The starting design was an antibody Fv modelled against thioredoxin 2 from Nostoc sp. All structures and binding effects described here were predicted by computation, and none was measured.

Target sequence: MSKGVITITDAEFESEVLKAEQPVLVYFWASWCGPCQLMSPLINLAANTYSDRLKVVKLEIDPNPTTVKKYKVEGVPALRLVKGEQILDSTEGVISKDKLLSFLDTHLNNN

Starting design: VH: EVQLVQSGAEVKKPGESLKISCKGSGYTFTDYAIGWVRQMPGKGLEWMGIISPSLGWKRYSPSFQGQVTISADKSITTAYLQWSSLKASDTAMYYCARWTAPGNFAYWGQGTLVTVSS VL: DIVMTQTPLSSPVTLGQPASISCRSSQSLENLDGISLLSWLQQRPGQPPRLLIYDASNRASGVPDRFSGSGAGTDFTLKISRVEAEDVGVYYCMQRYSDFYTFGGGTKVEIK

Co-folded model of the target and the binder:
């Protein structure tokens, strides 16, 4: 079983996200964000469920302002689904399990 | 080695402005959010709000929205709490604390006592 | 807002004896992994607060093992197995489930 969610920083963003061959789900979070505690299990679920066609990374916002500004993240929790330089889809705020799976299936259903 | 050092006690009159400070040292200031907590005399703790120094993002408790301003100056690793017009009910001890990874509020300032009396 | 209710208000305890402090939240603090987002803080006289317990049962670094937290959902307990003189102070529970953290009203522990 893979260790699905990779923690990254601004320094690793190019290699882990921009140069990835798969689409990448980027999860933005903060230690002071109560609702982020509700999202972590769902992010792990996504990494396991889509392990063959999705890379999942998480990035703590406070030490990583460059990536936060690049993706115009204005609140946490936040998701950006990206492929190379292209943003395929995005969310801000807590979403349900069903909404997360639907969000990903919209872009990954070609298996 | 991580320290949060707050400015000294203040005695003010109603209607005066005030800005108190919390200087962080021993760590990378922009990596962590700073929160503020009020403790009125003989009372419990109240969360006031938080700032991300790297992003400039602020969140206020509803009870304090519009009543205080939280800010930071990352060039001198300092967070601030300020009032444009103090009230007697603002008399309290004010603490800053560093917000970190889940479950870690281990670093608190020593407190700044603010006394507002006519 | 999530209301946090602590009992008792005051807990006079004989030195070396146990103390037990209760905290109840107005709604569940449990995340999807079953982890309750509840912390316990200690405030000794004249000092800033200090983190004792996070996620209901995890001791913070440097906290003696005579302190333990238990409970889940809406009902939580902090226990001191053998009260020592340095344990005098006020203990607060705090939820970090929402964006607007709230504290219990505090429980004063004192030696009788």
């Amino acid at each position: 079983m893979s260790k699905g969610v990779i923690t990254i920083t601004d320094a690793e963003f190019e290699s882990e996200v921009l140069k990835a061959e798969q689409p990448v789900l980027v999860y933005f979070w903060a230690s002071w964000c109560g609702p982020c505690q509700l999202m972590s299990p769902l992010i792990n679920l996504a990494a396991n469920t889509y392990s063959d066609r999705l890379k999942v990374v998480k990035l703590e916002i406070d030490p990583n302002p460059t990536t936060v500004k690049k993706y115009k993240v204005e609140g946490v929790p936040a998701l950006r689904l990206v492929k190379g330089e292209q943003i395929l889809d995005s969310t801000e705020g807590v979403i349900s399990k069903d909404k997360l799976l639907s969000f990903l299936d919209t872009h990954l259903n070609n298996n | 080695e991580v320290q949060l050092v707050q400015s000294g006690a203040e005695v003010k009159k109603p209607g005066e402005s005030l800005k108190i400070s919390c200087k962080g040292s021993g760590y990378t200031f922009t990596d962590y959010a700073i929160g503020w907590v009020r403790q009125m005399p003989g009372k419990g703790l109240e969360w006031m709000g938080i700032i991300s120094p790297s992003l400039g993002w602020k969140r206020y408790s509803p009870s304090f929205q519009g009543q205080v301003t939280i800010s930071a100056d990352k060039s001198i690793t300092t967070a601030y709490l300020q009032w444009s017009s103090l009230k007697a009910s603002d008399t309290a001890m004010y603490y800053c604390a560093r917000w970190t990874a889940p479950g870690n509020f281990a670093y608190w300032g020593q407190g700044t006592l603010v006394t507002v009396s006519s | 807002d999530i209301v946090m209710t602590q009992t008792p208000l005051s807990s006079p305890v004989t030195l070396g004896q146990p103390a037990s402090i209760s905290c109840r939240s107005s709604q569940s603090l449990e995340n999807l992994d079953g982890i309750s987002l509840l912390s316990w803080l200690q405030q000794r006289p004249g000092q800033p607060p200090r983190l004792l317990i996070y996620d209901a049962s995890n001791r913070a670094s440097g906290v003696p093992d005579r302190f333990s937290g238990s409970g889940a959902g809406t009902d939580f307990t902090l226990k001191i197995s053998r009260v020592e003189a340095e344990d005098v102070g006020v203990y607060y529970c705090m939820q970090r489930y929402s964006d607007f953290y709230t504290f219990g009203g505090g429980t004063k522990v004192e030696i009788k």

Residues are numbered sequentially along each chain, not by an antibody scheme. Heavy-chain A33, I50, W57, R59 and W99 gathered around target W32, a loop residue. Heavy-chain W57 also reached target I61, V68, V73, E74 and G75, while heavy-chain S52 and S54 hydrogen-bonded to target D62. The light chain lay along a target helix, against P35, Q37, L38, P41 and L42. Each candidate was built from, and compared with, the best design so far, called the parent sequence.

## Candidate 1

Bearing the light-chain R96S substitution in CDR-L3, the binder was predicted to bind with essentially unchanged strength. Arginine had only grazed target S31, G34 and Q37, and serine still grazed G34 and Q37, suggesting that the long side chain contributed little. The parent sequence was kept.

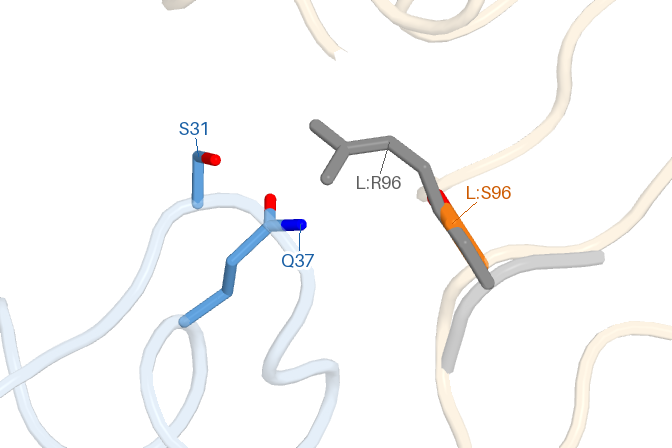
Light-chain R96S is shown near target S31 and Q37, with the old side chain gray, the new one orange and target residues blue. In every panel, a dashed line is a polar contact in that particular model; the text goes by what most predictions agree on, which may be fewer bonds.

## Candidate 2

As a result of light-chain Y97L in CDR-L3, a little predicted affinity was gained. Leucine rested against target L38, as tyrosine had. Either can cover a hydrophobic side chain, and the contacts did not explain the small difference. This candidate became the parent sequence.

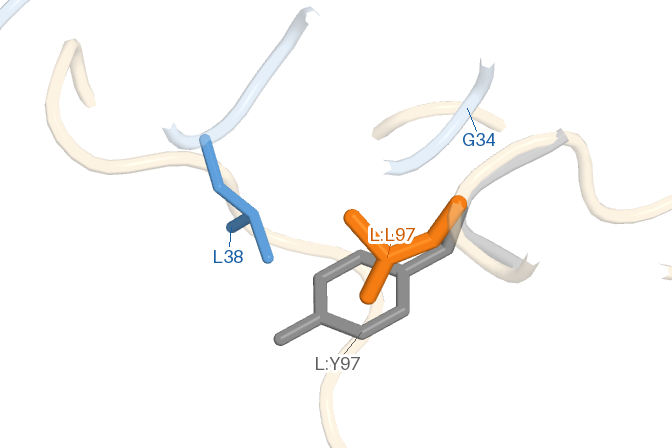
Light-chain Y97L is shown with target G34 and L38.

## Candidate 3

Computed against the parent sequence, heavy-chain D31H + light-chain D33E + light-chain R96Q was flat for binding. The histidine in CDR-H1 stayed on target P63, the glutamate in CDR-L1 stayed on target P41, and the glutamine merely brushed target G34. The new residues largely repeated the old contacts, and none was retained.

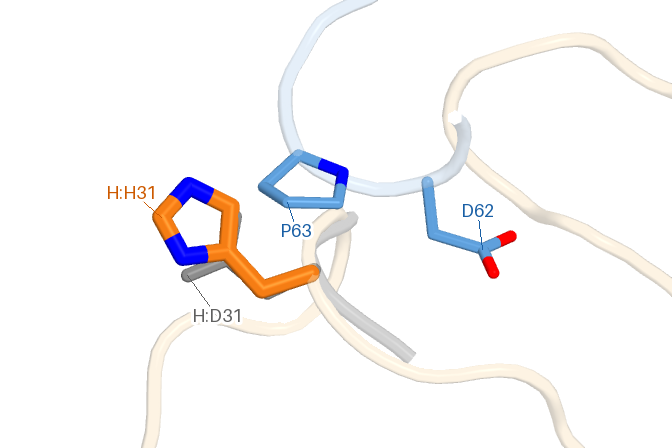
Heavy-chain D31H is shown with target D62 and P63.

## Candidate 4

The predicted outcome for heavy-chain Y32H + light-chain L32E + light-chain R96S, relative to the parent sequence, was a wash. The histidine in CDR-H1 lost a faint contact with target D62, and the serine remained peripheral. In CDR-L1, the glutamate exchanged target L42 for L38 while keeping P41, and light-chain N31 gained a hydrogen bond to target Q37. Gains and losses may have cancelled, and the set was dropped.

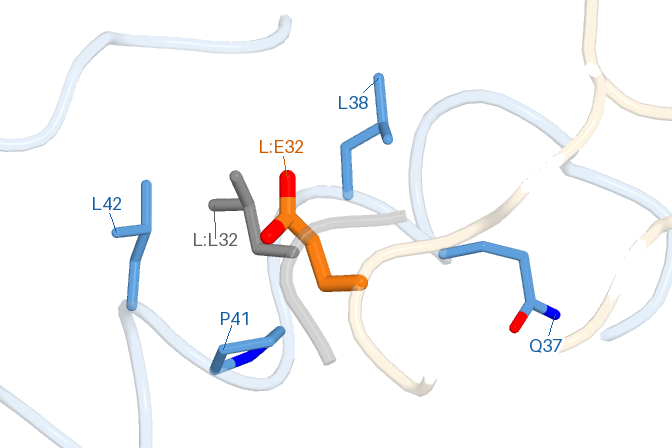
Light-chain L32E is shown with target Q37, L38, P41 and L42.

## Candidate 5

Modelled affinity following light-chain S98T in CDR-L3 turned out about the same. Threonine, like serine, only skimmed target G34 and P35, so its extra methyl group apparently found little to cover. The parent sequence stood.

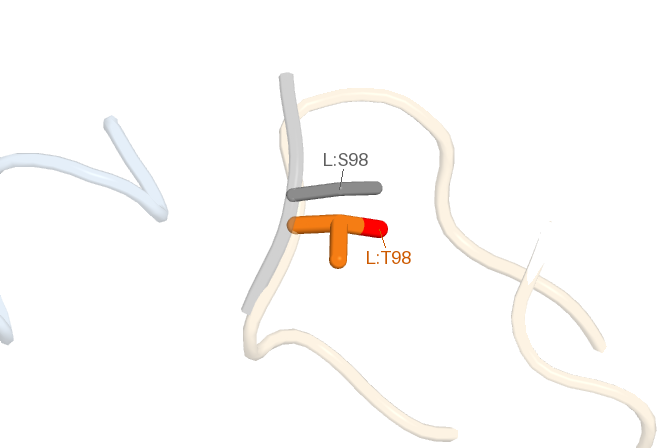
Light-chain S98T is shown with no target residue near enough to draw.

## Candidate 6

In this binder, light-chain D99N in CDR-L3 did not appreciably alter predicted binding. The amide lay against target P35 just as the carboxylate had, which suggested that the negative charge was dispensable. The substitution was not kept.

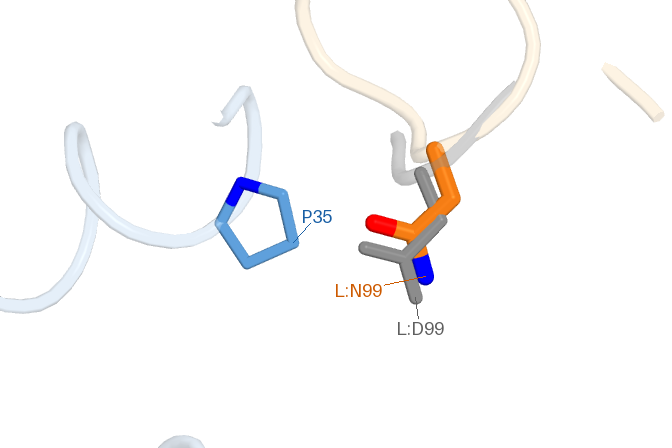
Light-chain D99N is shown beside target P35.

## Candidate 7

Bearing light-chain D99Y, the binder was expected to bind about as strongly as the parent sequence. Tyrosine kept the contact with target P35, reached target C33 and hydrogen-bonded to the backbone of target V76. Why these additions brought no benefit was unclear, and aspartate stayed.

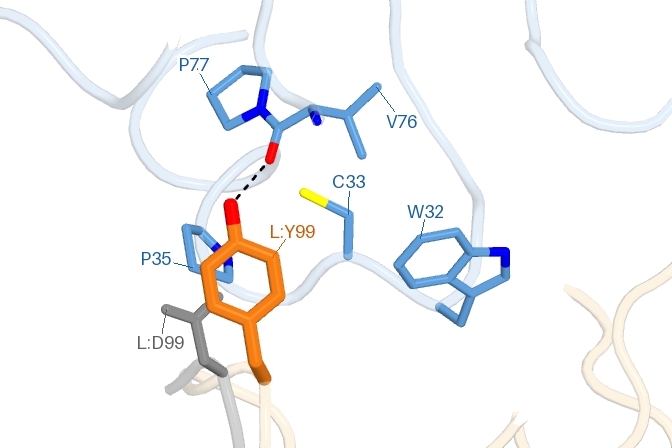
Light-chain D99Y is shown with target W32, C33, P35, V76 and P77.

## Candidate 8

As a result of heavy-chain A101L in CDR-H3, predicted affinity was neither gained nor lost. Leucine settled against target S31, which alanine had scarcely reached, but a small polar residue probably offered little hydrophobic surface to bury. The parent sequence was kept.

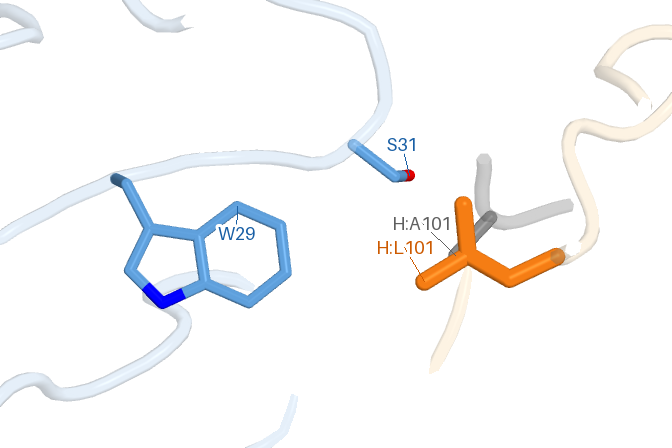
Heavy-chain A101L is shown with target W29 and S31.

## Candidate 9

Computed against the parent sequence, heavy-chain T100V + light-chain N31R + light-chain L97Y was positive for binding. In CDR-L1, asparagine had only brushed target Q37 and L38. Arginine lay along target Q37, L38 and P41 and hydrogen-bonded to the Q37 backbone, as suits a long aliphatic stem ending in hydrogen-bond donors.

Heavy-chain position 100, in CDR-H3, made no lasting target contact before or after, and the restored tyrosine met target L38 as leucine had. The arginine offered the most visible explanation, but no candidate isolated its effect. All three substitutions entered the parent sequence, undoing light-chain Y97L.

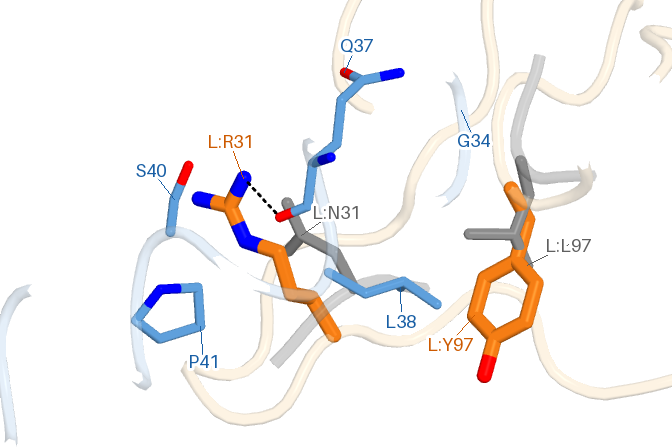
Light-chain N31R and L97Y are shown with target G34, Q37, L38, S40 and P41.

## Candidate 10

The predicted outcome for light-chain Y101N in CDR-L3, compared with the new parent sequence, was neutral. Asparagine gave up tyrosine's hydrogen bond to the backbone of target W32 and found no stable partner. That bond may have been worth little, or was offset as heavy-chain A101 met target W29. Tyrosine stayed.

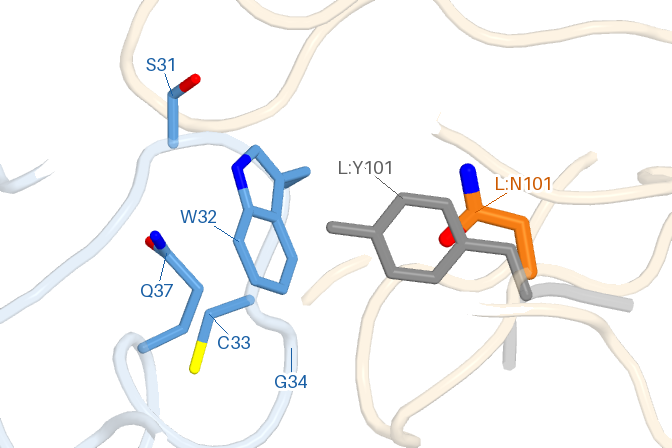
Light-chain Y101N is shown with target S31, W32, C33, G34 and Q37.

## Candidate 11

Predicted affinity following heavy-chain A33F in CDR-H1 turned out far lower. Alanine had sat directly against target W32, where a phenyl ring plausibly had no room. The new complex could not be modelled with confidence, however, so this explanation remained tentative. The candidate was discarded.

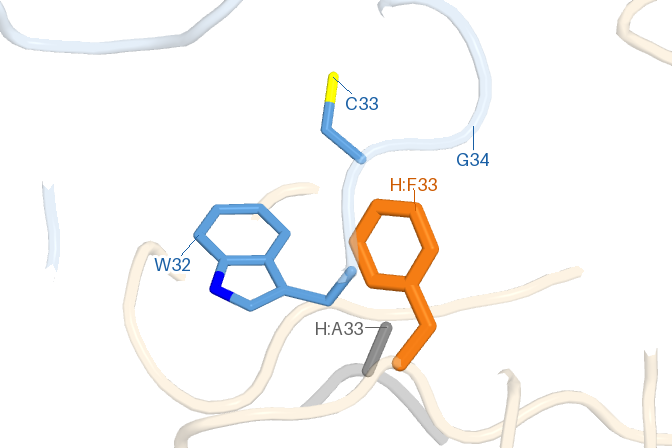
Heavy-chain A33F is shown with target W32, C33 and G34, with the old binder superimposed on the new pose.

## Candidate 12

In this binder, heavy-chain D31I in CDR-H1 reduced predicted binding. Isoleucine still touched target P63, but heavy-chain W99 lost its packing against target S31 and W32. Since histidine had been tolerated here in a combination, the cause was perhaps the branched, hydrophobic side chain more than the missing charge. Aspartate was retained.

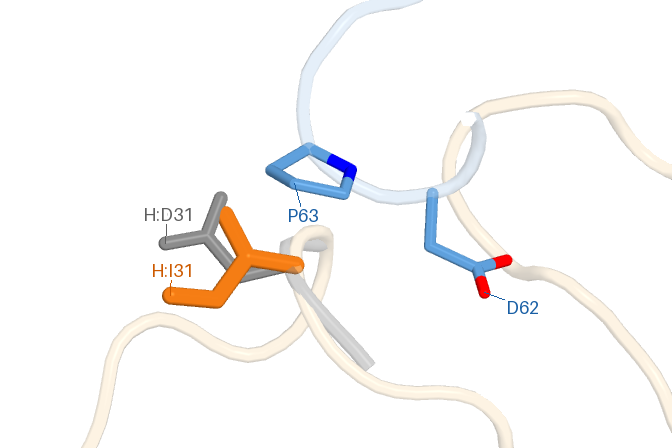
Heavy-chain D31I is shown with target D62 and P63.

## Candidate 13

Bearing heavy-chain D31S, the binder had much the same computed affinity as the parent sequence. Serine kept the contact with target P63. Heavy-chain W99 again came away from target W32, so that loss alone could not explain the isoleucine result, although this time its backbone hydrogen-bonded to target S31. The position seemed to accept varied polar residues. The parent sequence stood.

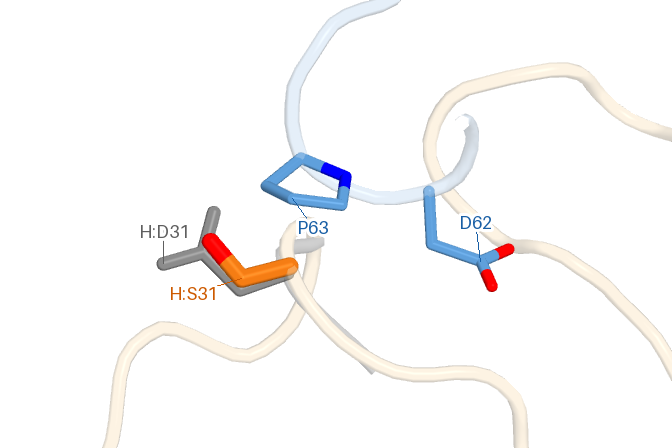
Heavy-chain D31S is shown with target D62 and P63.

## Candidate 14

As a result of light-chain S98N in CDR-L3, modelled affinity neither rose nor fell appreciably. Asparagine remained at the fringe of target G34 and P35, like serine and threonine before it. Hydrogen bonds gained elsewhere, to the backbone of target G34 and V76, brought no net advantage, and serine stayed.

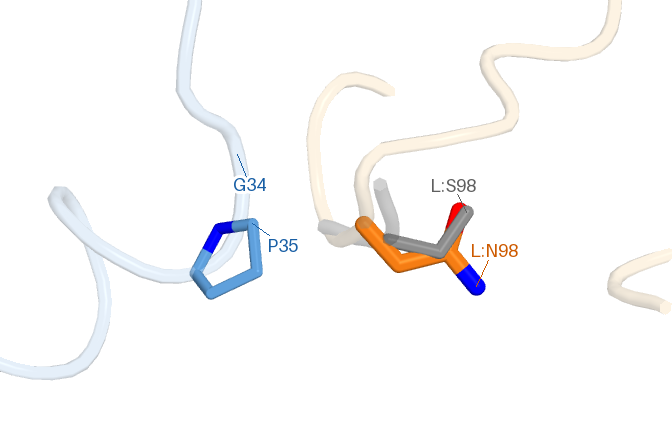
Light-chain S98N is shown with target G34 and P35.

## Candidate 15

Computed against the parent sequence, heavy-chain W57F in CDR-H2 was strongly negative for binding. Phenylalanine held target I61 and E74 but lost target W32, V68, V73 and G75, and heavy-chain W99 also lost packing. The smaller ring apparently could not span the broad, largely nonpolar patch that the indole had covered. Tryptophan was retained.

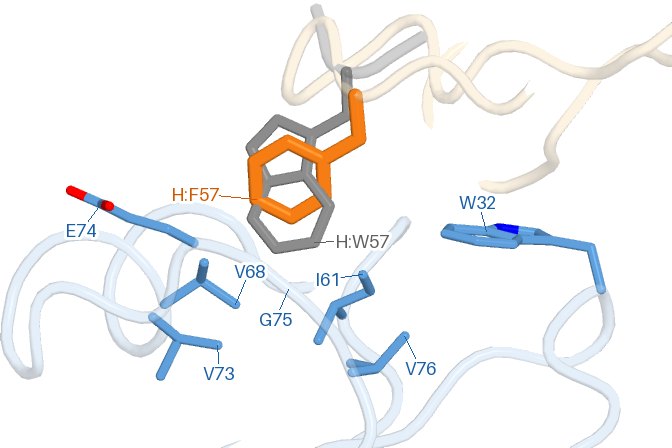
Heavy-chain W57F is shown with target W32, I61, V68, V73, E74, G75 and V76.

## Candidate 16

The predicted outcome for heavy-chain I50Y + heavy-chain S54N + light-chain L37S, relative to the parent sequence, was a large loss. In CDR-H2, the tyrosine still met target W32, and the asparagine kept the bond to the target D62 backbone while adding target P65. In CDR-L1, the serine replaced packing against target Q37 with a hydrogen bond.

Nearby, heavy-chain W57 lost target V68, heavy-chain R59 lost target W32, and light-chain R31 shifted its hydrogen bond off the backbone of target Q37. These disturbances may have mattered, but no single substitution could be blamed. All were discarded.

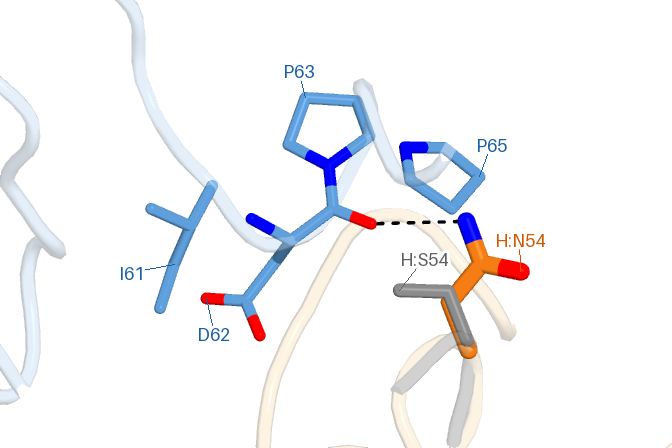
Heavy-chain S54N is shown with target I61, D62, P63 and P65.

## Candidate 17

Modelled affinity following heavy-chain S52I in CDR-H2 turned out lower. Serine had hydrogen-bonded to target D62, whereas isoleucine simply pressed against target D62 and W32. Placing hydrocarbon beside a carboxylate probably cost more than a new bond from the heavy-chain A33 backbone to target D62 repaid. Serine stayed.

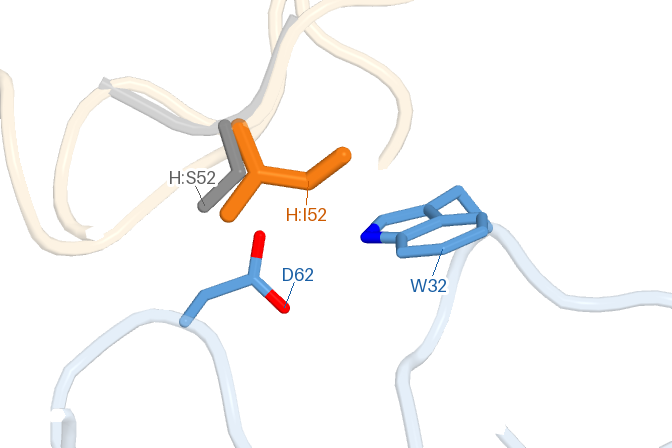
Heavy-chain S52I is shown with target W32 and D62.

## Candidate 18

In this binder, heavy-chain I50W in CDR-H2 left predicted binding essentially unaltered. Tryptophan took over isoleucine's contact with target W32, while heavy-chain R59 lost its packing there and light-chain Y101 its hydrogen bond. The larger ring may have compensated, and bulk alone at this position seemed unlikely to explain candidate 16. The parent sequence was kept.

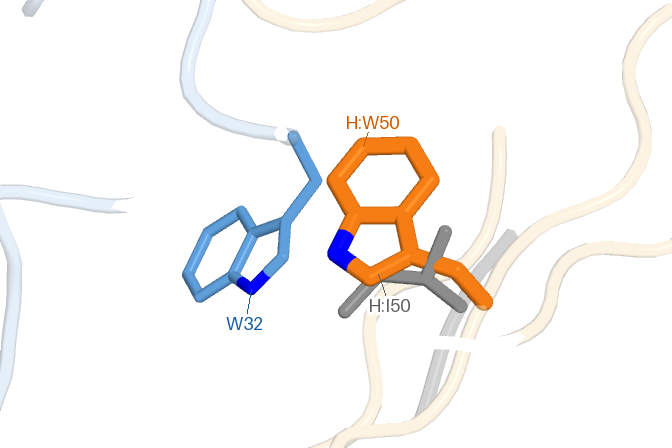
Heavy-chain I50W is shown beside target W32.

## Candidate 19

Bearing light-chain R96A in CDR-L3, the binder was predicted to bind more strongly. Arginine had by now come to rest against target Q37. With alanine, the binder's backbone hydrogen-bonded to that residue instead, although light-chain Y101 lost its bond to target W32.

Removing bulk may have let target Q37 approach the main chain. Serine had given no such benefit earlier, when arginine hardly reached the target, so the effect may have depended on the changed surroundings or on alanine itself. This candidate became the parent sequence.

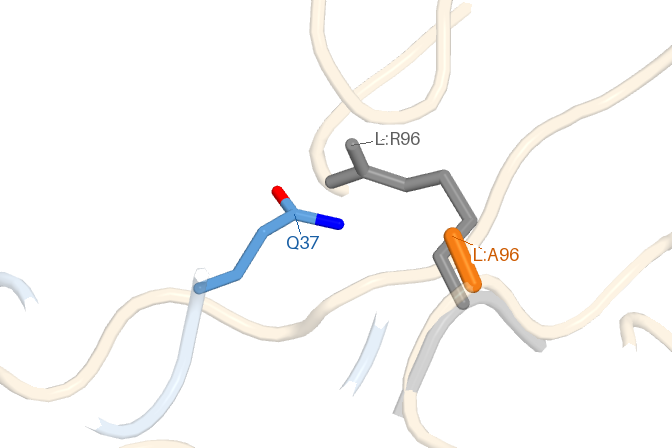
Light-chain R96A is shown beside target Q37.

## What the target wants from a binder

The best design was candidate 19, which differed from the start by heavy-chain T100V + light-chain N31R + light-chain R96A. It was predicted to bind far better than the starting design, and its interface was modelled with confidence.

Final design: VH: EVQLVQSGAEVKKPGESLKISCKGSGYTFTDYAIGWVRQMPGKGLEWMGIISPSLGWKRYSPSFQGQVTISADKSITTAYLQWSSLKASDTAMYYCARWVAPGNFAYWGQGTLVTVSS VL: DIVMTQTPLSSPVTLGQPASISCRSSQSLERLDGISLLSWLQQRPGQPPRLLIYDASNRASGVPDRFSGSGAGTDFTLKISRVEAEDVGVYYCMQAYSDFYTFGGGTKVEIK

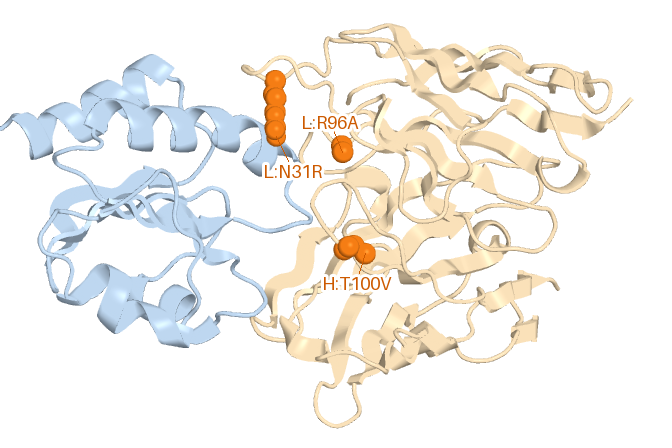
The whole final complex is shown with the target pale blue, the binder pale orange and side chains that differ from the start as orange spheres.

The predictions favored a heavy chain fitted closely around target W32 and the neighbouring patch formed by I61, V68 and V73. That meant a broad tryptophan at heavy-chain position 57, a small alanine at 33 and a hydrophobic residue, isoleucine or tryptophan, at 50. Beside target D62 and P63, they favored a hydrogen-bonding serine at heavy-chain position 52 and a polar residue at 31. Heavy-chain S54, L55 and W99 also lined the interface but were never varied alone.

Along the target helix bearing Q37, L38 and P41, the favored arrangement had a long arginine at light-chain position 31, tested only in a combination that included heavy-chain T100V. It also had alanine at light-chain position 96, with its backbone available to target Q37, and tyrosine or leucine at light-chain position 97, covering target L38. Light-chain positions 98, 99 and 101 tolerated the substitutions tried without benefit, even when contacts were added.

The changes to avoid, according to the predictions, were a bulky ring at heavy-chain position 33, a smaller ring at 57, isoleucine in place of the polar residues at 31 or 52, and the combination heavy-chain I50Y + heavy-chain S54N + light-chain L37S.